# Designing a minibinder against a bacterial DUF1905 protein

A tryptophan on a loop of the target offers a broad aromatic ring, with a tyrosine and phenylalanines nearby and charged residues around them. The target is a bacterial DUF1905 domain-containing protein, and the binder is a 63-residue design with three helices. Every structure and binding outcome described here is a computer prediction, not a measurement.

Target sequence: MRYNLRGKVWIYPGEAAWRFVNVSKQAARDIKENFGDSRRGFGSIPVTVKVGKTIWNTSIFPDSRSGTYLLPLKKEVRVEEGILAGKQLRYALTIRT

Starting binder: DDEELEKIVEEYKALLEGTKDEDEKEDAIKVVVDLVKSNNPDITDKEAKKLEKKFEKYVKKLQ

Here is the predicted structure of the unmutated complex.
Amino acid sequence: MRYNLRGKVWIYPGEAAWRFVNVSKQAARDIKENFGDSRRGFGSIPVTVKVGKTIWNTSIFPDSRSGTYLLPLKKEVRVEEGILAGKQLRYALTIRT
Amino acid sequence: DDEELEKIVEEYKALLEGTKDEDEKEDAIKVVVDLVKSNNPDITDKEAKKLEKKFEKYVKKLQ
Repeated sequence: MRYNLRGKVWIYPGEAAWRFVNVSKQAARDIKENFGDSRRGFGSIPVTVKVGKTIWNTSIFPDSRSGTYLLPLKKEVRVEEGILAGKQLRYALTIRT
Repeated sequence: DDEELEKIVEEYKALLEGTKDEDEKEDAIKVVVDLVKSNNPDITDKEAKKLEKKFEKYVKKLQ
């Protein structure tokens, strides 16, 4: 249950300037079908993420606007791996069951 | 339902781990609640306010 993905990093509007990348539509459909839950309050998927040398645990969150999942990119990881908004990011997701 | 709101908090709280600044925490809570409402359109204004308070409580525990 590992996905090797690419996506452009974007900034959520607001003072905190959160950075996200959207999971590809193909991967999002597969993840939703195999691990998704349509009940209210359910739908985020716990993952282990690898970018470069950095590995961390987080969740991907449904994004009904795009029909995909959002992967949050916390500041520590962005600094460590040189992640920049507007650039392509290569990353791996491993679903944690 | 309070149990459902606690599940939502459990799912989304990871977005708040690693927020260091007080201003960043307040904006982060707004982003998280906005995302929850976007993904769960049947959430009422009262429930959204409860979620905000629950996220604030969680953030305080992180120290």

Each trial edits the parent sequence, meaning the best design so far, and is compared with it. Edits always refer to the binder.

## The rim around target Arg40, Gly41 and Pro62

Trial 1 makes p.Thr44Leu, and predicted affinity is essentially unchanged, so the edit is dropped. Binder Thr44, in a loop, only grazes target Arg40 and presumably has little to lose. The leucine cannot be placed with confidence.

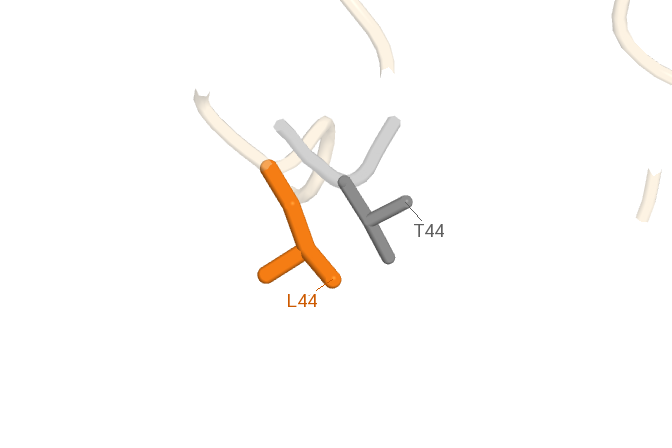
The p.Thr44Leu edit, old side chain gray and new orange, with no target residue (blue in these close-ups) near enough to draw. In every panel, a dashed line is a polar contact in that particular model; the discussion ignores those that don't recur across predictions.

Trial 2 introduces p.Asn39His. Predicted affinity decreases, and the parent stays. Binder Asn39, in helix 2, rests against target Pro62 and hydrogen-bonds to its backbone. A bulkier ring may be unable to reproduce that geometry, although the variant's pose is uncertain.

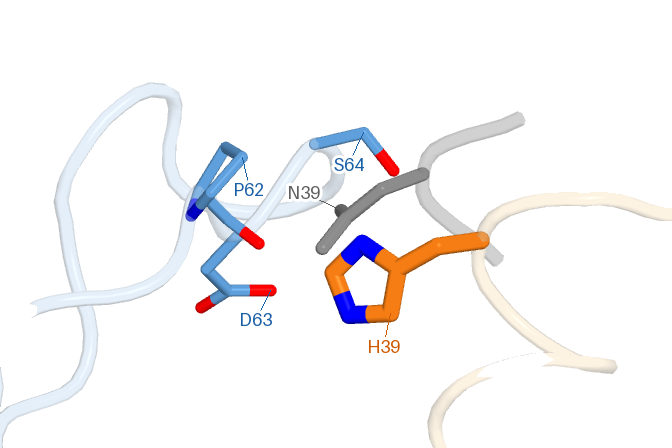
The p.Asn39His edit beside target Pro62, Asp63 and Ser64.

With p.Ile8Leu in trial 3, predicted affinity holds level, and the edit is not kept. Binder Ile8, in helix 1, lies against target Gly41, whereas leucine finds no lasting partner. This contact appears dispensable.

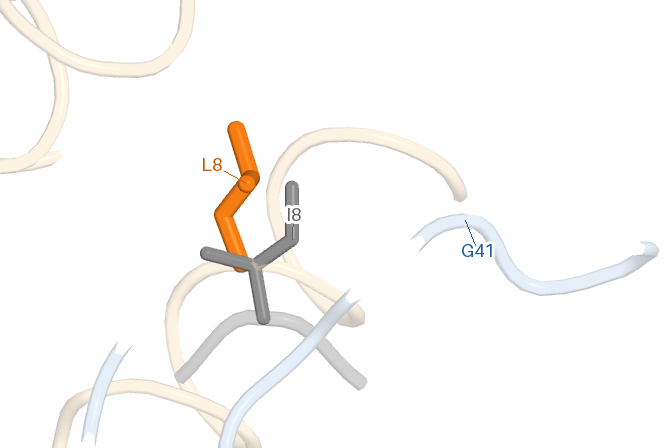
The p.Ile8Leu edit near target Gly41.

## Helix 2 and the aromatic patch

Trial 4 makes p.Val31Ile, and predicted affinity increases sharply. Binder Val31 touches target Tyr12 and Trp18; isoleucine keeps both and also reaches target Phe20. Binder Glu24 gains packing and a backbone hydrogen bond with target Trp18 as well. The extra carbon probably fills a gap among the rings, burying more nonpolar surface. This variant becomes the parent sequence.

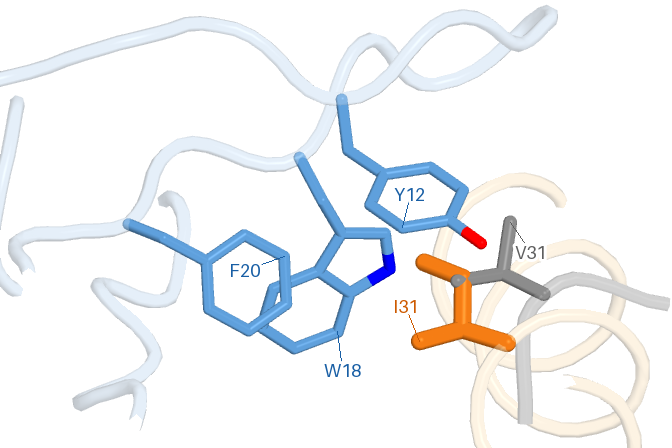
The p.Val31Ile edit among target Tyr12, Trp18 and Phe20.

Trial 5 brings p.Glu24Phe and a large decrease in predicted affinity, so it is discarded. Binder Glu24 packs against target Ala16, Trp18 and Lys75, hydrogen-bonds to the Lys75 backbone and forms a salt bridge with target Arg78. Phenylalanine yields no reliable pose. Losing an acid beside these basic residues is a plausible cause.

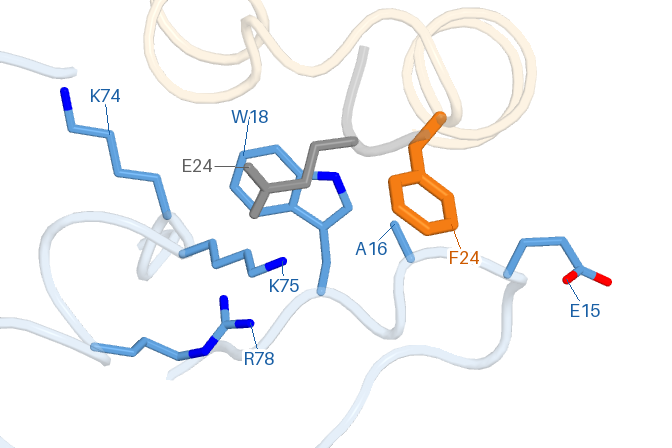
The p.Glu24Phe variant laid onto the earlier pose, with target Ala16, Trp18, Lys75 and Arg78.

## The loops bearing target Phe42 and Ser64

In trial 6, p.Glu11Ser increases predicted affinity and is carried forward. Binder Glu11, in helix 1, has a backbone hydrogen bond with target Ser44, while serine only brushes the target's Gly41–Ser44 loop, Ser59 and Phe61. These contacts do not explain the gain; perhaps a small neutral residue is easier to accommodate.

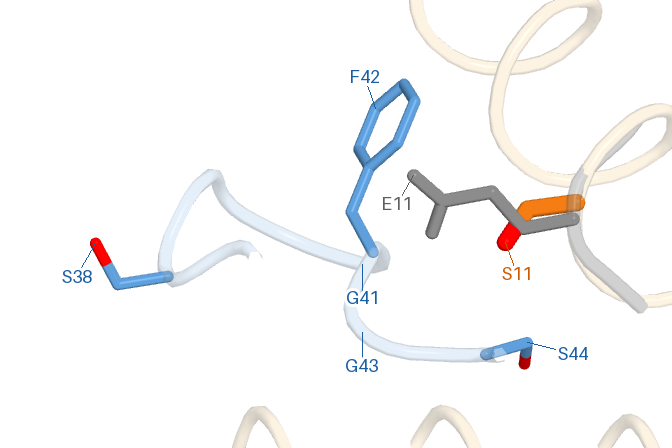
The p.Glu11Ser edit beside target Gly41, Phe42, Gly43 and Ser44.

Predicted affinity barely moves with p.Glu4Met in trial 7, and the parent stays. Binder Glu4, early in helix 1, gives up a salt bridge with target Arg40, and methionine settles against target Phe42. The ionic and nonpolar contacts may be of similar worth.

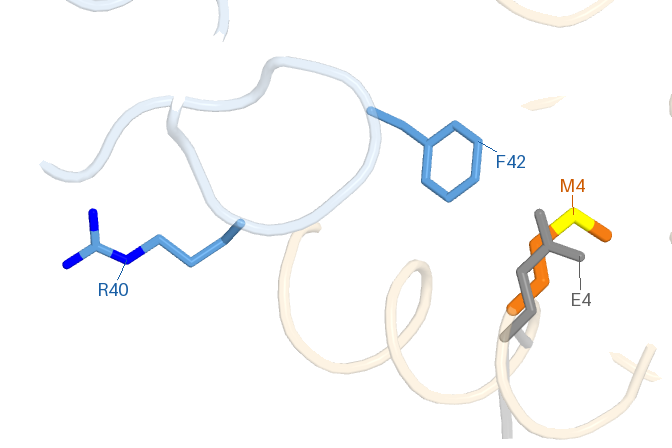
The p.Glu4Met edit near target Arg40 and Phe42.

Trial 8 combines p.Ile8Leu, p.Ser38Arg and p.Asn40Gln. Predicted affinity is about the same, and none is kept. Binder Leu8 and Gln40 move to target Phe42, giving up contacts with Gly41. In helix 2, Arg38 trades serine's side-chain hydrogen bond with target Ser64 for a salt bridge with target Asp63, but also approaches the like-charged target Arg65. Gains and losses may cancel.

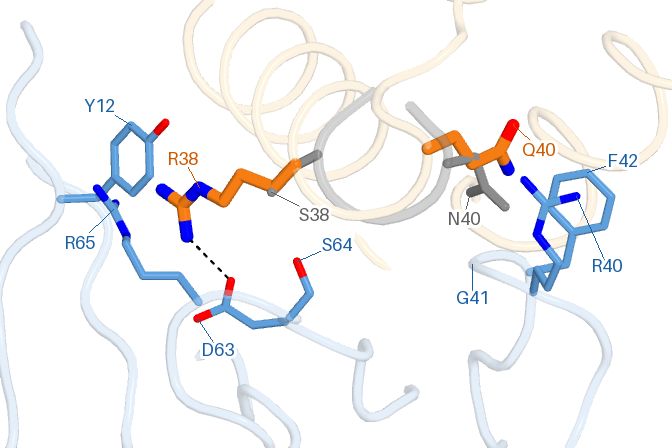
The p.Ser38Arg and p.Asn40Gln edits with target Gly41, Phe42, Asp63, Ser64 and Arg65.

## Helix 2 along the target's loops

Trial 9 makes p.Asp27His. Predicted affinity decreases steeply, and the edit is dropped. Binder Asp27 lies against target Gly14 and Ala16 and hydrogen-bonds to the backbone of Glu15 and Ala16. Histidine merely touches Glu15. A short carboxylate is well suited to accepting bonds from backbone NH groups, which probably explains the preference.

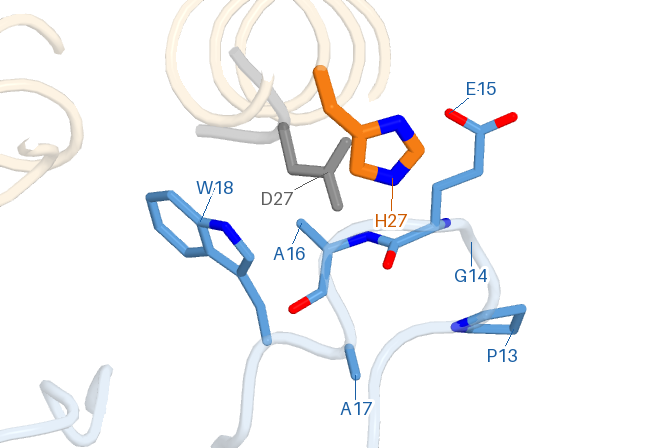
The p.Asp27His edit against target Gly14, Glu15 and Ala16.

Trial 10 joins p.Thr19Ala, p.Glu26Lys and p.Ser38Arg; predicted affinity increases, and all three enter the parent sequence. Binder Ala19, in a loop, touches target Trp18 as threonine does, and position 26 has no steady contact before or after. Arg38 again pairs with target Asp63 near Arg65, while binder Glu24 loses its bond to the target Lys75 backbone. No single edit can take the credit, particularly as Arg38 also appears in the neutral trial 8.

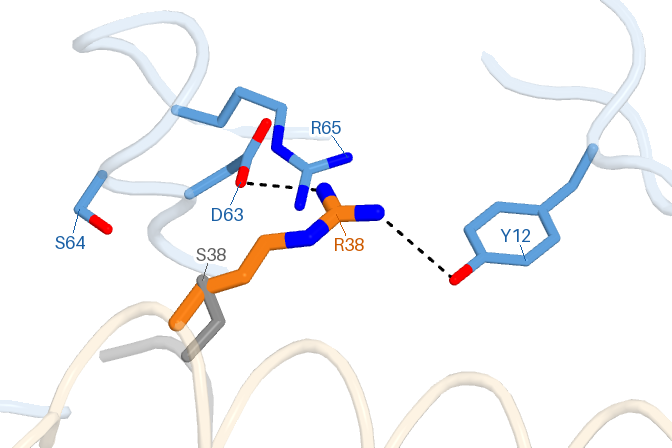
The p.Ser38Arg edit with target Asp63, Ser64 and Arg65.

Together, p.Asp27Arg, p.Arg38Met and p.Asn39Lys in trial 11 decrease predicted affinity greatly and are discarded. No dependable pose emerges. The edits remove the side chains that bond to the backbone of target Glu15 and Ala16, pair with target Asp63, and bond to target Pro62 and Ser64, respectively. Earlier losses at binder positions 27 and 39 make those suspects, but the effects cannot be separated.

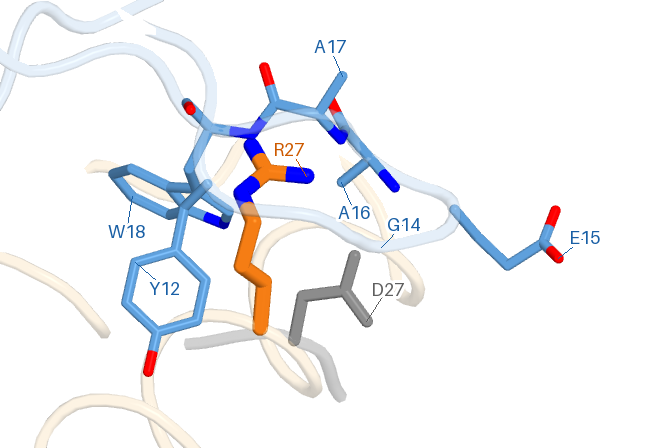
The p.Asp27Arg edit laid onto the earlier pose, with target Gly14, Glu15, Ala16 and Trp18.

With p.Glu24Leu in trial 12, predicted affinity decreases sharply, so the parent stays. Leucine preserves glutamate's packing against target Ala16 and Trp18 and its backbone hydrogen bond with Trp18. The contacts therefore leave the loss unexplained, although longer-range attraction between glutamate and target Lys75 could matter.

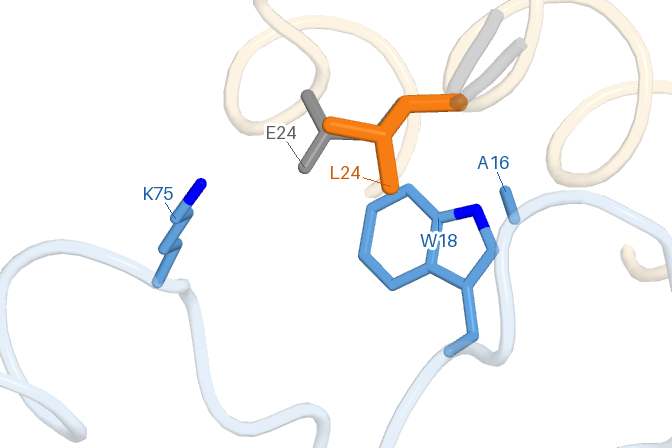
The p.Glu24Leu edit near target Ala16, Trp18 and Lys75.

## The face of helix 1

Trial 13, p.Lys7Gly, leaves predicted affinity much as it is and is not adopted. Binder Lys7 has no persistent target contact in this parent, and glycine only skims target Phe42, so the side chain seems to contribute little.

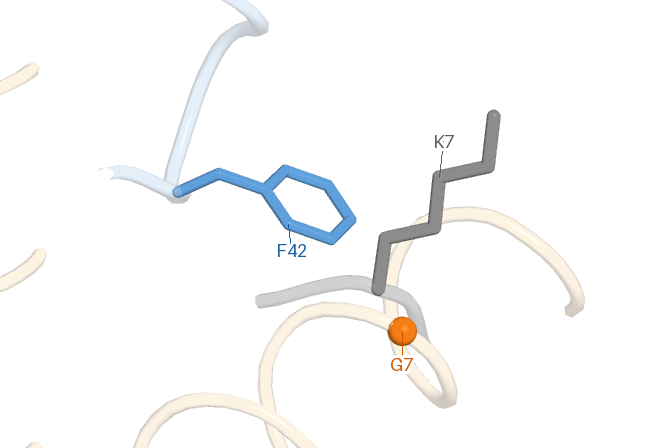
The p.Lys7Gly edit near target Phe42.

Trial 14 applies p.Glu4Met to the present parent, with no appreciable change in predicted affinity, and it is set aside. Methionine turns a glancing contact with target Phe42 into firmer packing. As in trial 7, covering this ring earns nothing evident.

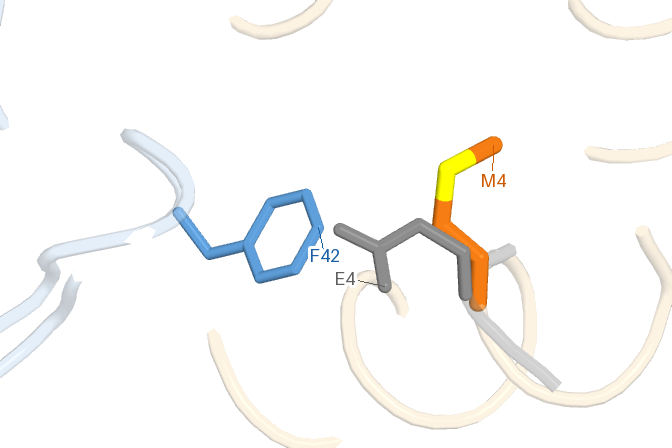
The p.Glu4Met edit beside target Phe42.

A large decrease in predicted affinity follows p.Leu15Asn in trial 15, and leucine is retained. Binder Leu15 nestles against target Trp18, Phe20 and Phe61. Asparagine abandons those rings, hydrogen-bonding to target Thr58 and touching Pro72 instead. The polar bond apparently cannot replace the lost hydrophobic burial.

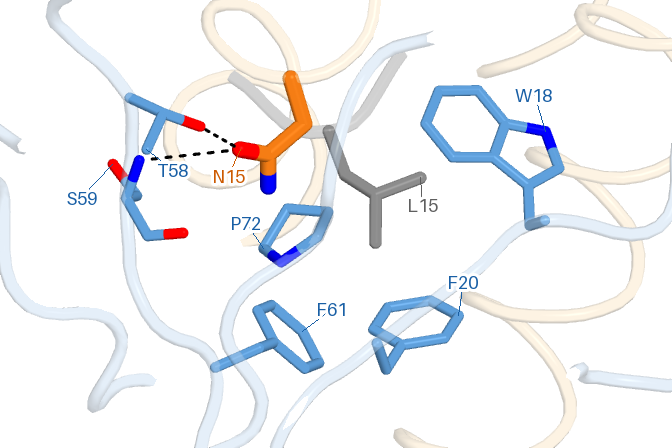
The p.Leu15Asn edit with target Trp18, Phe20, Thr58, Phe61 and Pro72.

Trial 16 groups p.Lys7Gly, p.Ile8Leu and p.Gly18Glu. Predicted affinity stays level, and the parent stands. Binder position 7 remains without a partner, and position 8 shifts from target Phe42 to Gly41. Where binder Gly18 grazes target Trp18 and Lys74, glutamate hydrogen-bonds to target Thr58. However, binder Leu15 loses target Phe20, which may offset any benefit.

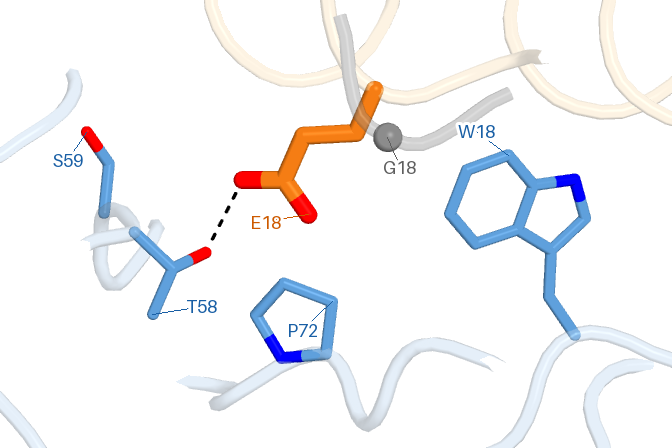
The p.Gly18Glu edit near target Trp18, Thr58, Ser59 and Pro72.

## The periphery and the flank of target Trp18

Trial 17 makes p.Ile8Leu, p.Val36Ser and p.Glu52Lys, with little effect on predicted affinity; none is carried forward. Leucine meets target Phe42 just as isoleucine does. Binder positions 36 and 52, in helices 2 and 3, have no steady target contact in either form, consistent with the flat result.

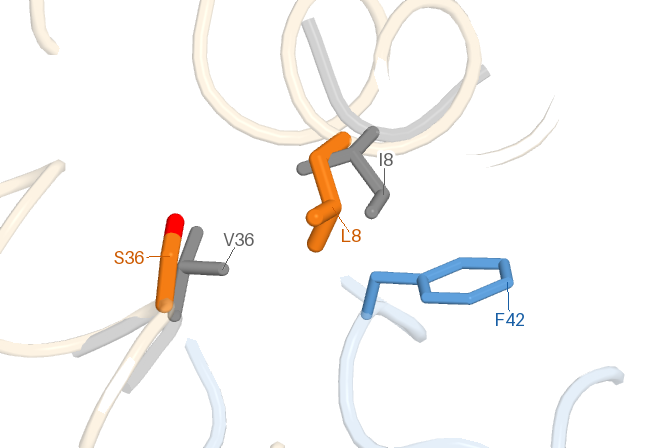
The p.Ile8Leu and p.Val36Ser edits, with target Phe42.

For p.Asp42Ser in trial 18, predicted affinity is effectively unaltered, and the edit is dropped. Neither side chain at this binder loop position engages the target steadily, so its charge seems unimportant here.

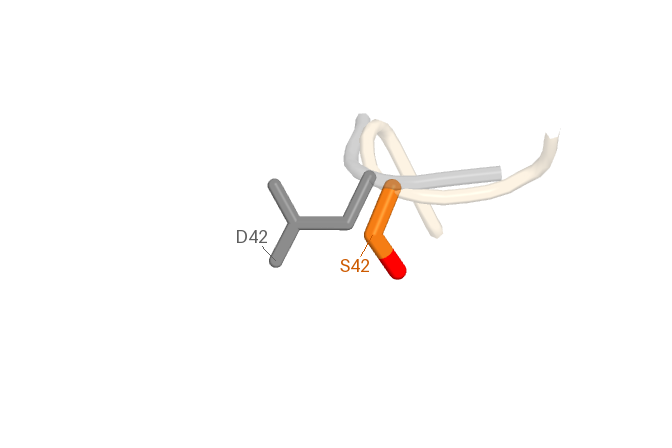
The p.Asp42Ser edit, with no target residue close enough to draw.

Trial 19 makes p.Glu24Tyr, and predicted affinity decreases by a wide margin, leaving the parent in place. Tyrosine keeps glutamate's contacts with target Ala16 and Trp18, so these again offer no explanation. Phenylalanine, leucine and tyrosine all lack the negative charge and add nonpolar bulk, and either change could be responsible.

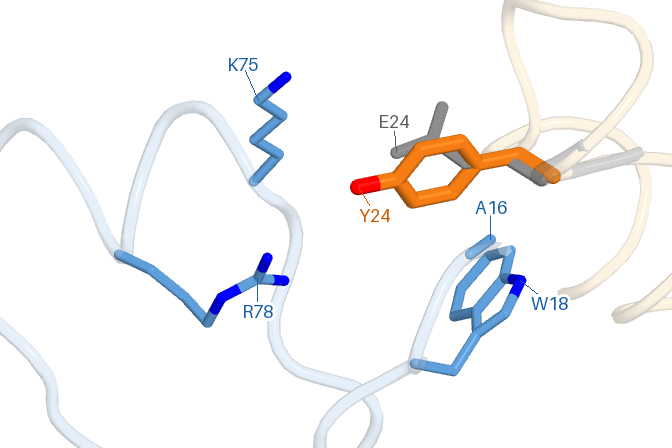
The p.Glu24Tyr edit near target Ala16, Trp18, Lys75 and Arg78.

## The whole interface

The best design is the one from trial 10, carrying p.Glu11Ser, p.Thr19Ala, p.Glu26Lys, p.Val31Ile and p.Ser38Arg. Its predicted affinity is far above that of the starting binder, and its interface is modelled with confidence.

Final binder: DDEELEKIVESYKALLEGAKDEDEKKDAIKIVVDLVKRNNPDITDKEAKKLEKKFEKYVKKLQ

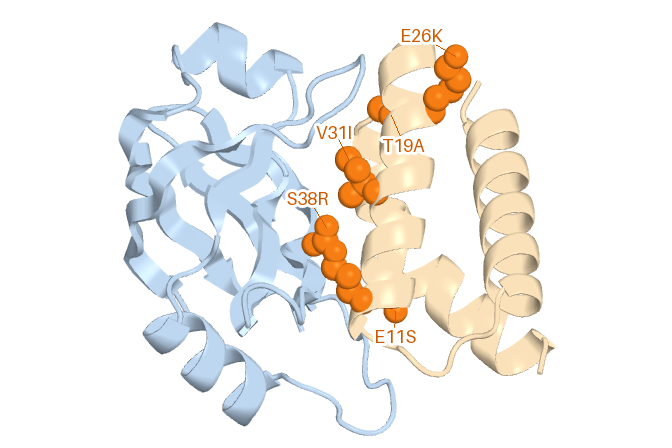
The final complex, target pale blue and binder pale orange, with side chains that differ from the start as orange spheres.

The predictions favor a hydrophobic center: binder Leu15 against target Trp18, Phe20 and Phe61, and binder Ile31 against target Tyr12, Trp18 and Phe20. Around it, they favor Asp27 and Asn39, short polar side chains that bond to the target's backbone, along with acidic Glu24 and small Ser11. Binder Arg38 pairs with target Asp63, though its individual value remains unresolved.

They argue against asparagine at binder position 15, histidine at 27 or 39, and large hydrophobic or aromatic residues at 24. The edits tried at positions 4, 7, 8, 42 and 44 make little predicted difference. What this target appears to want is close nonpolar packing on its aromatic patch, with well-placed polar groups along the neighboring loops.